# Nanobody mutations against a Schlafen AlbA-2 domain protein

The target is a Schlafen AlbA-2 domain-containing protein from unclassified Lachnospiraceae.

Target sequence: MIPIKIETLLEGRKVERNRIEYKEGFNPSEIVHTICGYANDIAGVDGGYLVIGVKTENGRPVLPPIGVPDELLDDIQLKIFQYCNKIEPRYIPKIEIVEYQGVNLVYLKCAAGDAGPYQAPVDVYSKKEAGKELDRTMKYWIRQHHLR

Starting nanobody, numbered sequentially: QVQLQESGGGTVQPGGSLKLSCSAAPEYYGDFNSFGWFRQAPGQEREFVAGILLFSGKTYYADSVKGRFTISRDNAMNAVYLQMNSVKAEDTAVYYCAASLDIPEEFPEEEYNYWGQGTQVTVSS

Computed backbone of the complex, before any changes:
Amino acid sequence: MIPIKIETLLEGRKVERNRIEYKEGFNPSEIVHTICGYANDIAGVDGGYLVIGVKTENGRPVLPPIGVPDELLDDIQLKIFQYCNKIEPRYIPKIEIVEYQGVNLVYLKCAAGDAGPYQAPVDVYSKKEAGKELDRTMKYWIRQHHLR
Amino acid sequence: QVQLQESGGGTVQPGGSLKLSCSAAPEYYGDFNSFGWFRQAPGQEREFVAGILLFSGKTYYADSVKGRFTISRDNAMNAVYLQMNSVKAEDTAVYYCAASLDIPEEFPEEEYNYWGQGTQVTVSS
């Protein structure tokens, strides 16, 4: 996968919408499902990109981005590696910290996997949420404009 | 189990100040996208007091506490605080720290899946 500059992902429209995802915060299950879907690459476009620290409105990134607090950068990177271990077969995206407009972003480059198909559990946490059972069902996650 | 632990509750005189703390388990703190303080007086429903988004640090306040209470976070200590100033008798309640893996549009109680056990604040002369 050829890296795309962060400016292109945030400022341009050269990347198809199903190839780019923006997240304001870090939700482990959502992040892992997106990574798994890029790895499966059902559309045959060599995966996609995920940028953490960016709010969306109407499907578009809000600029300037809010960023990721410096104190959380190491923890988030470690957790991405740890939670991606739940993807079967094993898949780890390329992770980069990028500075943009005075804030740091976590930029994931998720190339199409070569050992697919890939699956991941519905809930990637190892601990229960209050009042909720964890769903460990393994599923094949995919990227389409809308999955039904 | 993830546990949110409140501390700092107690008795305070009207017009006084009190600081509440909420500690989150280190393995979950960075996964929480928002924290909230809620309170429940006897015979009342639990109500939103203040909220903070983990990444942006943006804060939100119920009208009844705006200008008197300040929510803050310390990402290095995995903690969230509620500074209560100019307290009033109607601030007497059990205060709960809550956390969400999501960023709610509003701060509805239903969006919070992680709760502390609560800490009592009593405002009395």

All structures here are computed models, so every effect on binding is a prediction, not a measurement.

## CDR2 and the loops beside it

N33Y/F55L/D102T was expected to be a weaker binder than its parent, the starting nanobody. Binder Asn33 had hydrogen-bonded to the backbone of target Phe26, and Asp102 to target Asn27, while Phe55 lay against target Glu24, Gly25, Val68, Pro69, Leu72 and Ile76. The variant could not be placed reliably, and any of the three mutations could have been responsible.

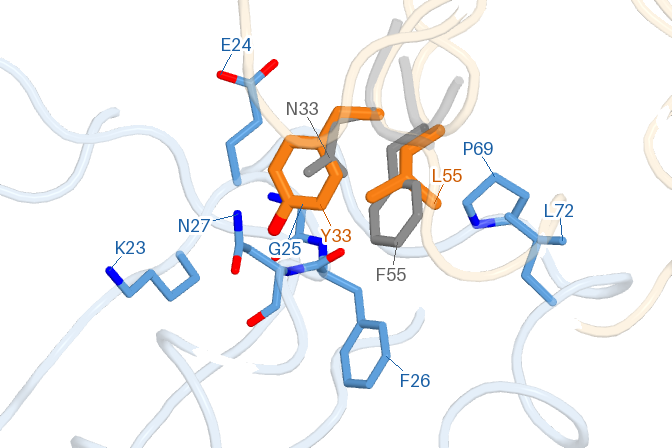
F55L and N33Y overlaid on the parent's pose near target Gly25, Phe26 and Leu72, with old side chains gray, new ones orange and target residues blue. In every panel, a dashed line is a polar contact in that particular model; some don't hold up in repeat predictions, and the text doesn't count them.

The calculation also disfavored F55I/L101S/I103V, leaving its position uncertain. All three side chains shrank, possibly thinning the packing that Phe55 had supplied, along with that of Leu101 on target Tyr125 and Ile103 on target Glu24.

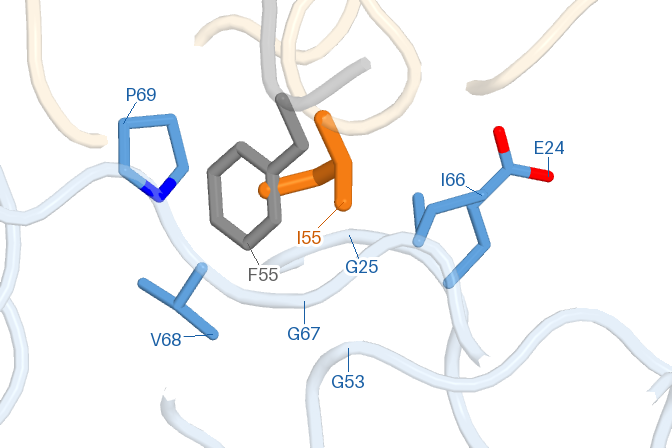
F55I overlaid on the parent's pose beside target Glu24, Gly25, Val68 and Pro69.

Y29H/G30T/L54K was computed to be about neutral and was not kept. His29 lost the tyrosine's contact with target Leu72, whereas Lys54 still touched that residue, as leucine had. Thr30 added hydrogen bonds to target Asp75 and Lys79, which glycine had only grazed, but binder Asp31 stopped packing on that lysine. Gains and losses may have canceled.

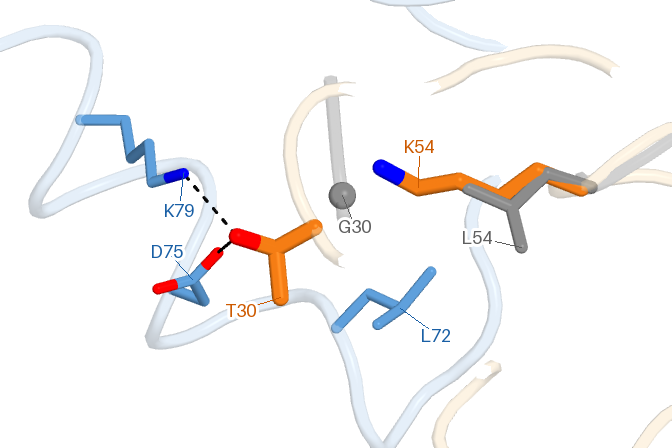
G30T and L54K with target Leu72, Asp75 and Lys79.

F55L alone was computed to be unfavorable and yielded no dependable pose. Leucine is hydrophobic too, but it probably could not cover the surface from target Gly25 to Ile76 as the broad ring had.

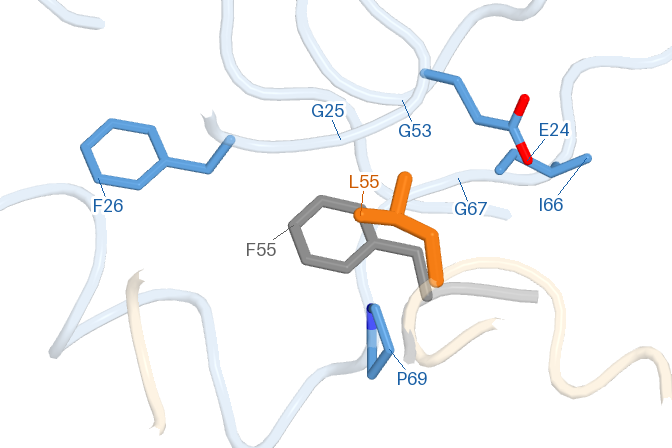
F55L overlaid on the parent's pose near target Glu24, Gly25 and Pro69.

## CDR3, CDR1 and their CDR2 neighbors

L101F/N113E/Y114R was disfavored by the calculation. In the parent, Leu101 had touched target Tyr125, Asn113 had made a backbone hydrogen bond with target Ala130, and Tyr114 had rested on target Glu129. With no trustworthy model of the variant, the effects of added bulk and new charges could not be separated.

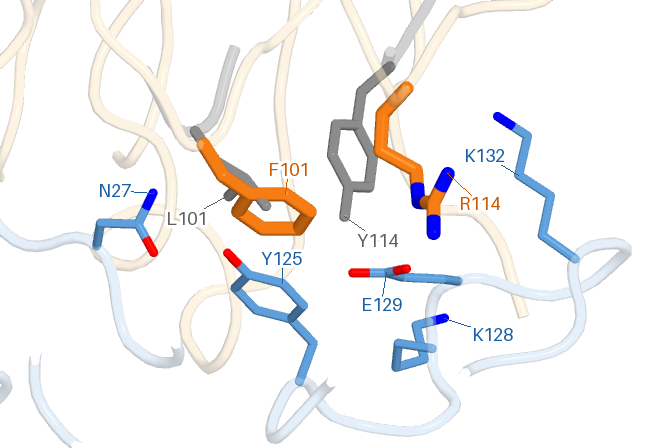
L101F and Y114R with target Asn27, Tyr125, Lys128 and Glu129.

G30R by itself was expected to give a weaker binder, and its placement was unresolved. Glycine had sat close to target Phe26, Asp75 and Lys79. Arginine can pair with aspartate, but in this parent its length may have been hard to accommodate.

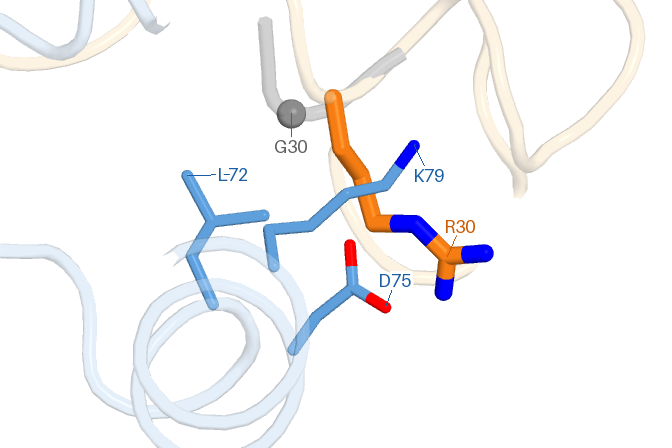
G30R with target Leu72, Asp75 and Lys79.

E27M/F55Y/N113E came out as unfavorable in the calculation, again without a clear pose. Methionine could not keep Glu27's salt bridge to target Lys127, tyrosine added a hydroxyl to a well-packed ring, and Glu113 brought a negative charge to the residue that had bonded to target Ala130. None was tested alone.

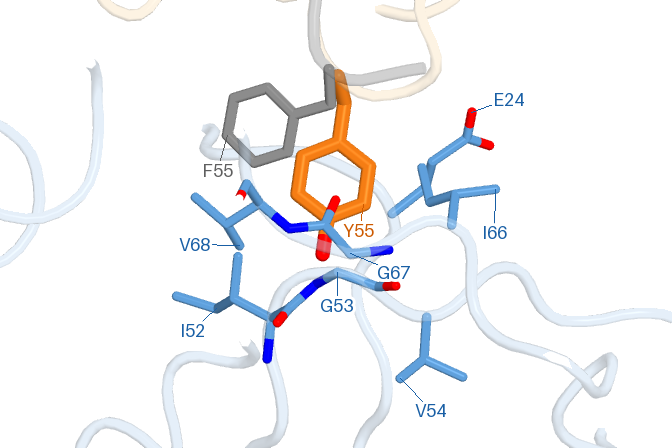
F55Y overlaid on the parent's pose near target Glu24, Ile66 and Val68.

Y28F/G30P/F55L was also expected to bind more weakly and did not dock convincingly. It removed the hydroxyl from Tyr28, which had hydrogen-bonded to the backbone of target Lys127, and put a rigid proline in CDR1. However, F55L had already been enough to give this outcome.

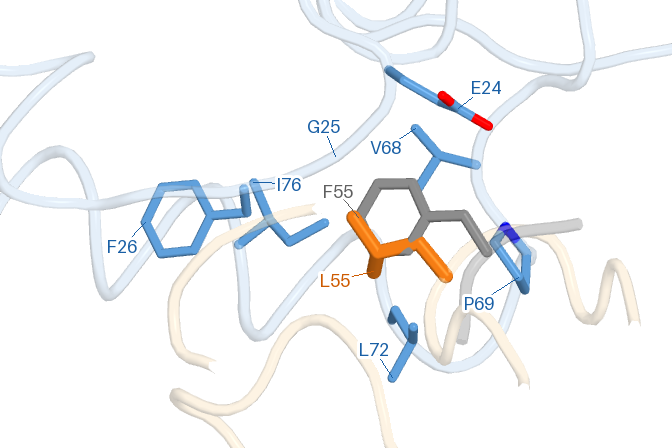
F55L with target Gly25, Val68, Pro69, Leu72 and Ile76.

The calculation disfavored L54I/F55S/D102E, whose binding mode remained uncertain. Leu54, which had touched target Leu72, changed shape, and Asp102, already near the like charge of target Glu30, grew longer. Losing the ring at binder position 55 was the likeliest cost, given the leucine result.

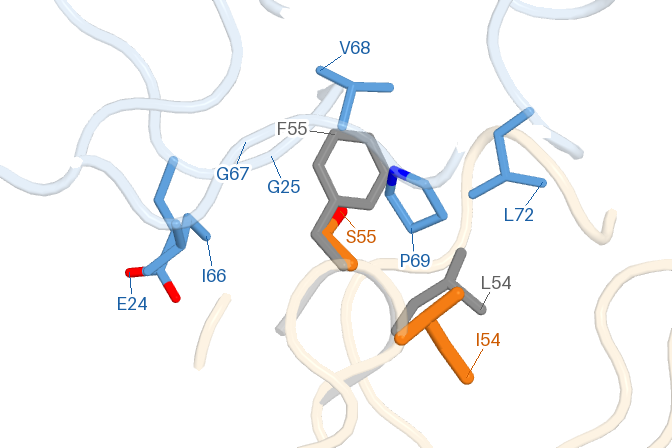
F55S and L54I overlaid on the parent's pose near target Gly25, Pro69 and Leu72.

Y28R/I103T/Y114H made essentially no computed difference, so the parent stayed. Binder residue 28 moved its backbone-directed hydrogen bond from target Lys127 to Glu129. His114 bonded to the backbone of target Ala130 in place of packing on Glu129, and Thr103 lost contact with target Glu24. The flanking target loop apparently accepted different polar partners.

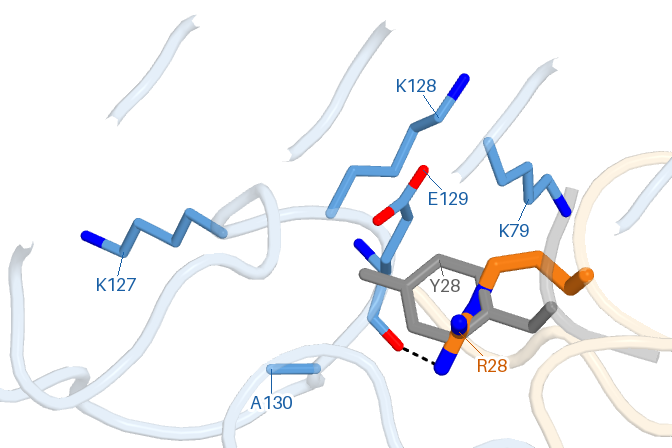
Y28R with target Lys127, Lys128, Glu129 and Ala130.

## Around target Glu24 and the Asp75 helix

L53Y was favored by the calculation and became the parent. Leucine had only brushed target Glu24, and tyrosine made no consistent target contact, so the contacts did not explain the gain.

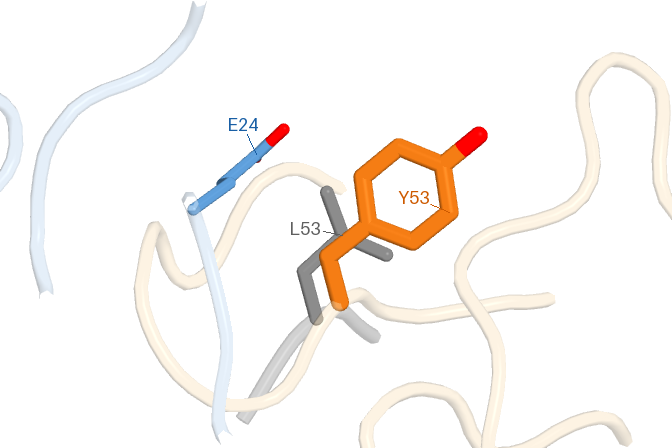
L53Y beside target Glu24.

On this parent, I103N was computed to be unfavorable, with no reliable pose. Ile103 had packed against target Glu24. Threonine had been tolerated without that contact in an earlier combination, so lost packing was at most a partial explanation.

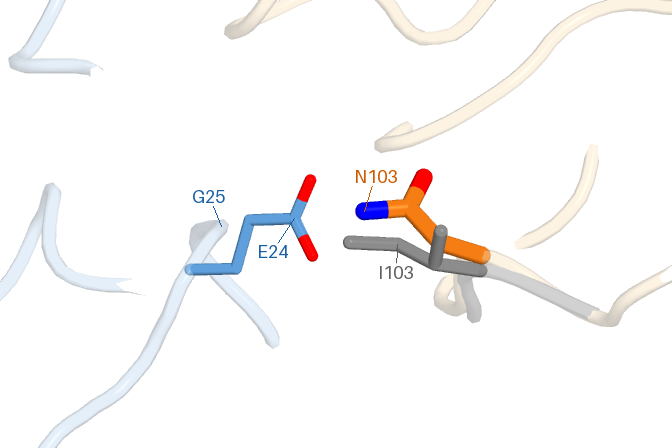
I103N with target Glu24 and Gly25.

G30R/F55Y/G57R was expected to be a much stronger binder and was carried forward. The pose shifted. Tyr55 packed against target Phe26, Leu72, Ile76 and Lys79 and hydrogen-bonded to Asp75 and Lys79, something phenylalanine's side chain could not do. Where Gly57 had made no lasting contact, arginine lay along target Ile66 through Pro69, reached Val103 and formed a backbone hydrogen bond with Gly67. Arg30, replacing a glycine that had hardly engaged, bonded through its backbone to target Lys79, and binder Tyr53 now met target Glu24.

G30R alone and F55Y in another combination had both been disfavored. Arg57, perhaps helped by Tyr53, may have supported a pose that suited them, but its contribution was never isolated.

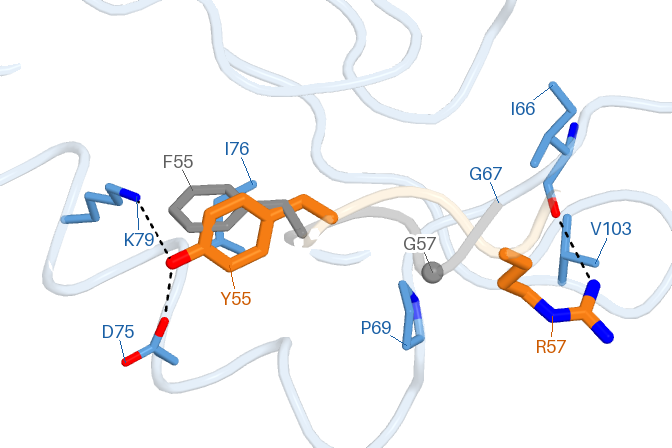
F55Y and G57R, with the old binder overlaid on the new pose, near target Ile66, Gly67, Pro69, Asp75 and Lys79.

## The surface around target Lys55 and Phe26

K58S/I103N/N113I was computed to be favorable and replaced the parent. Binder Lys58 had packed on target Ile66 but sat near the like charge of target Lys55. Serine replaced that likely repulsion with a hydrogen bond, and binder Tyr60 bonded to the same lysine. Asn103 kept the packing on target Gly25, Phe26 and Asn27 that isoleucine had in the shifted pose, adding a backbone hydrogen bond to Asn27. Ile113 traded a hydrogen bond with target Glu129 for packing on Lys132.

I103N had been disfavored earlier, so either the new pose suited it or its companions outweighed its cost.

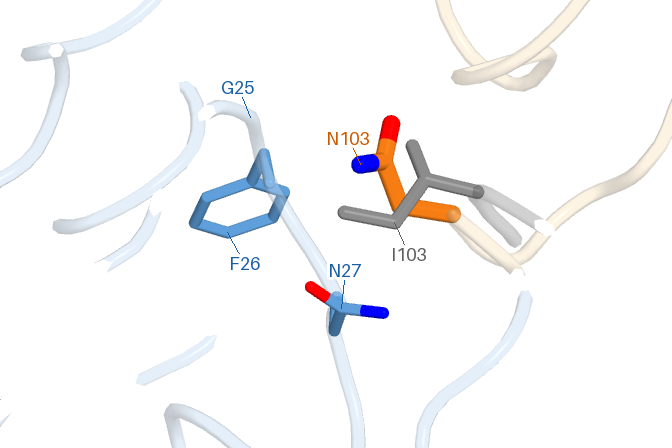
I103N with target Gly25, Phe26 and Asn27.

Y53W/Y55R/S58E was strongly disfavored by the calculation and adopted a different pose. Arg55 gave up the tyrosine's contacts with the target helix, instead bonding to the backbone of target Phe26 and touching Asn27. Trp53 left target Glu24 for Leu134. Glu58 lost serine's bond to target Lys55 and formed no salt bridge despite its complementary charge. Removing the central aromatic plausibly unseated CDR2, although all three mutations could have contributed.

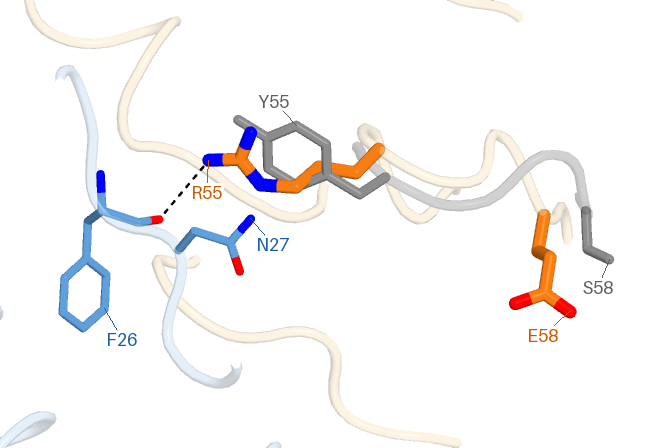
Y55R and S58E, with the old binder overlaid on the new pose, near target Phe26 and Asn27.

Y55F/P104E/Y114V was expected to be a far weaker binder. Phe55 kept much of the packing but lost the hydrogen bonds to target Asp75 and Lys79. Glu104, replacing a proline with no steady contact, approached the like charge of target Glu30. Val114 lost the tyrosine's bonds to the backbone of target Lys128 and Ala130, and binder Arg57's bond to target Gly67 also disappeared. The result fitted a role for the Tyr55 hydroxyl without proving it.

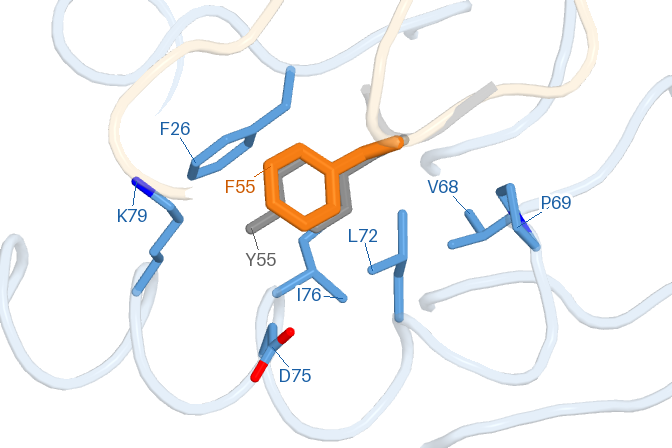
Y55F with target Phe26, Leu72, Asp75, Ile76 and Lys79.

## The interface as a whole

The best design carried G30R/L53Y/F55Y/G57R/K58S/I103N/N113I. It had a confidently modeled interface and was expected to be a much stronger binder than the starting nanobody.

Its sequence: QVQLQESGGGTVQPGGSLKLSCSAAPEYYRDFNSFGWFRQAPGQEREFVAGIYLYSRSTYYADSVKGRFTISRDNAMNAVYLQMNSVKAEDTAVYYCAASLDNPEEFPEEEYIYWGQGTQVTVSS

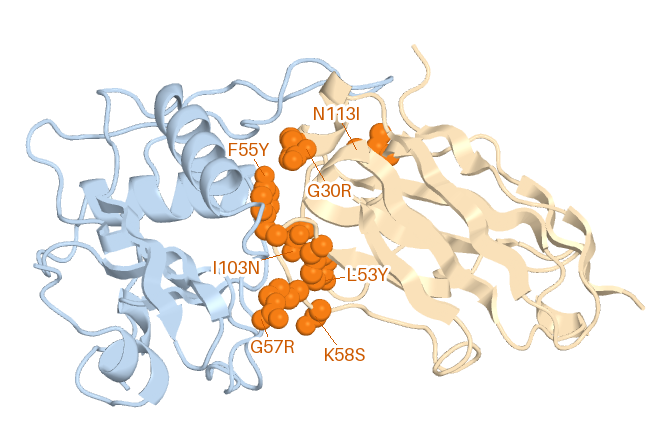
The final complex, with the target pale blue, the binder pale orange and the side chains that differ from the start as orange spheres.

The predictions favor an interface centered on CDR2. Binder position 55 needs an aromatic ring against target Phe26, Leu72 and Ile76, in the final pose preferably a tyrosine that also bonds to Asp75 and Lys79. Around it, they favor Tyr53, a long Arg57 along target Ile66 through Pro69, and a small polar residue at 58 facing target Lys55. Arg30 suits this pose, forming a salt bridge with target Asp75 in the final model. In CDR3, polar Asp102 and Asn103 engage target Asn27, while Tyr114 bonds to the backbone of target Lys128 and Ala130.

The models argue against a nonaromatic residue at binder position 55 and, more tentatively, against a positive charge facing target Lys55 or added negative charge near target Glu30. Most of these preferences came from combined mutations, and those at binder positions 30 and 103 may hold only with the shifted pose.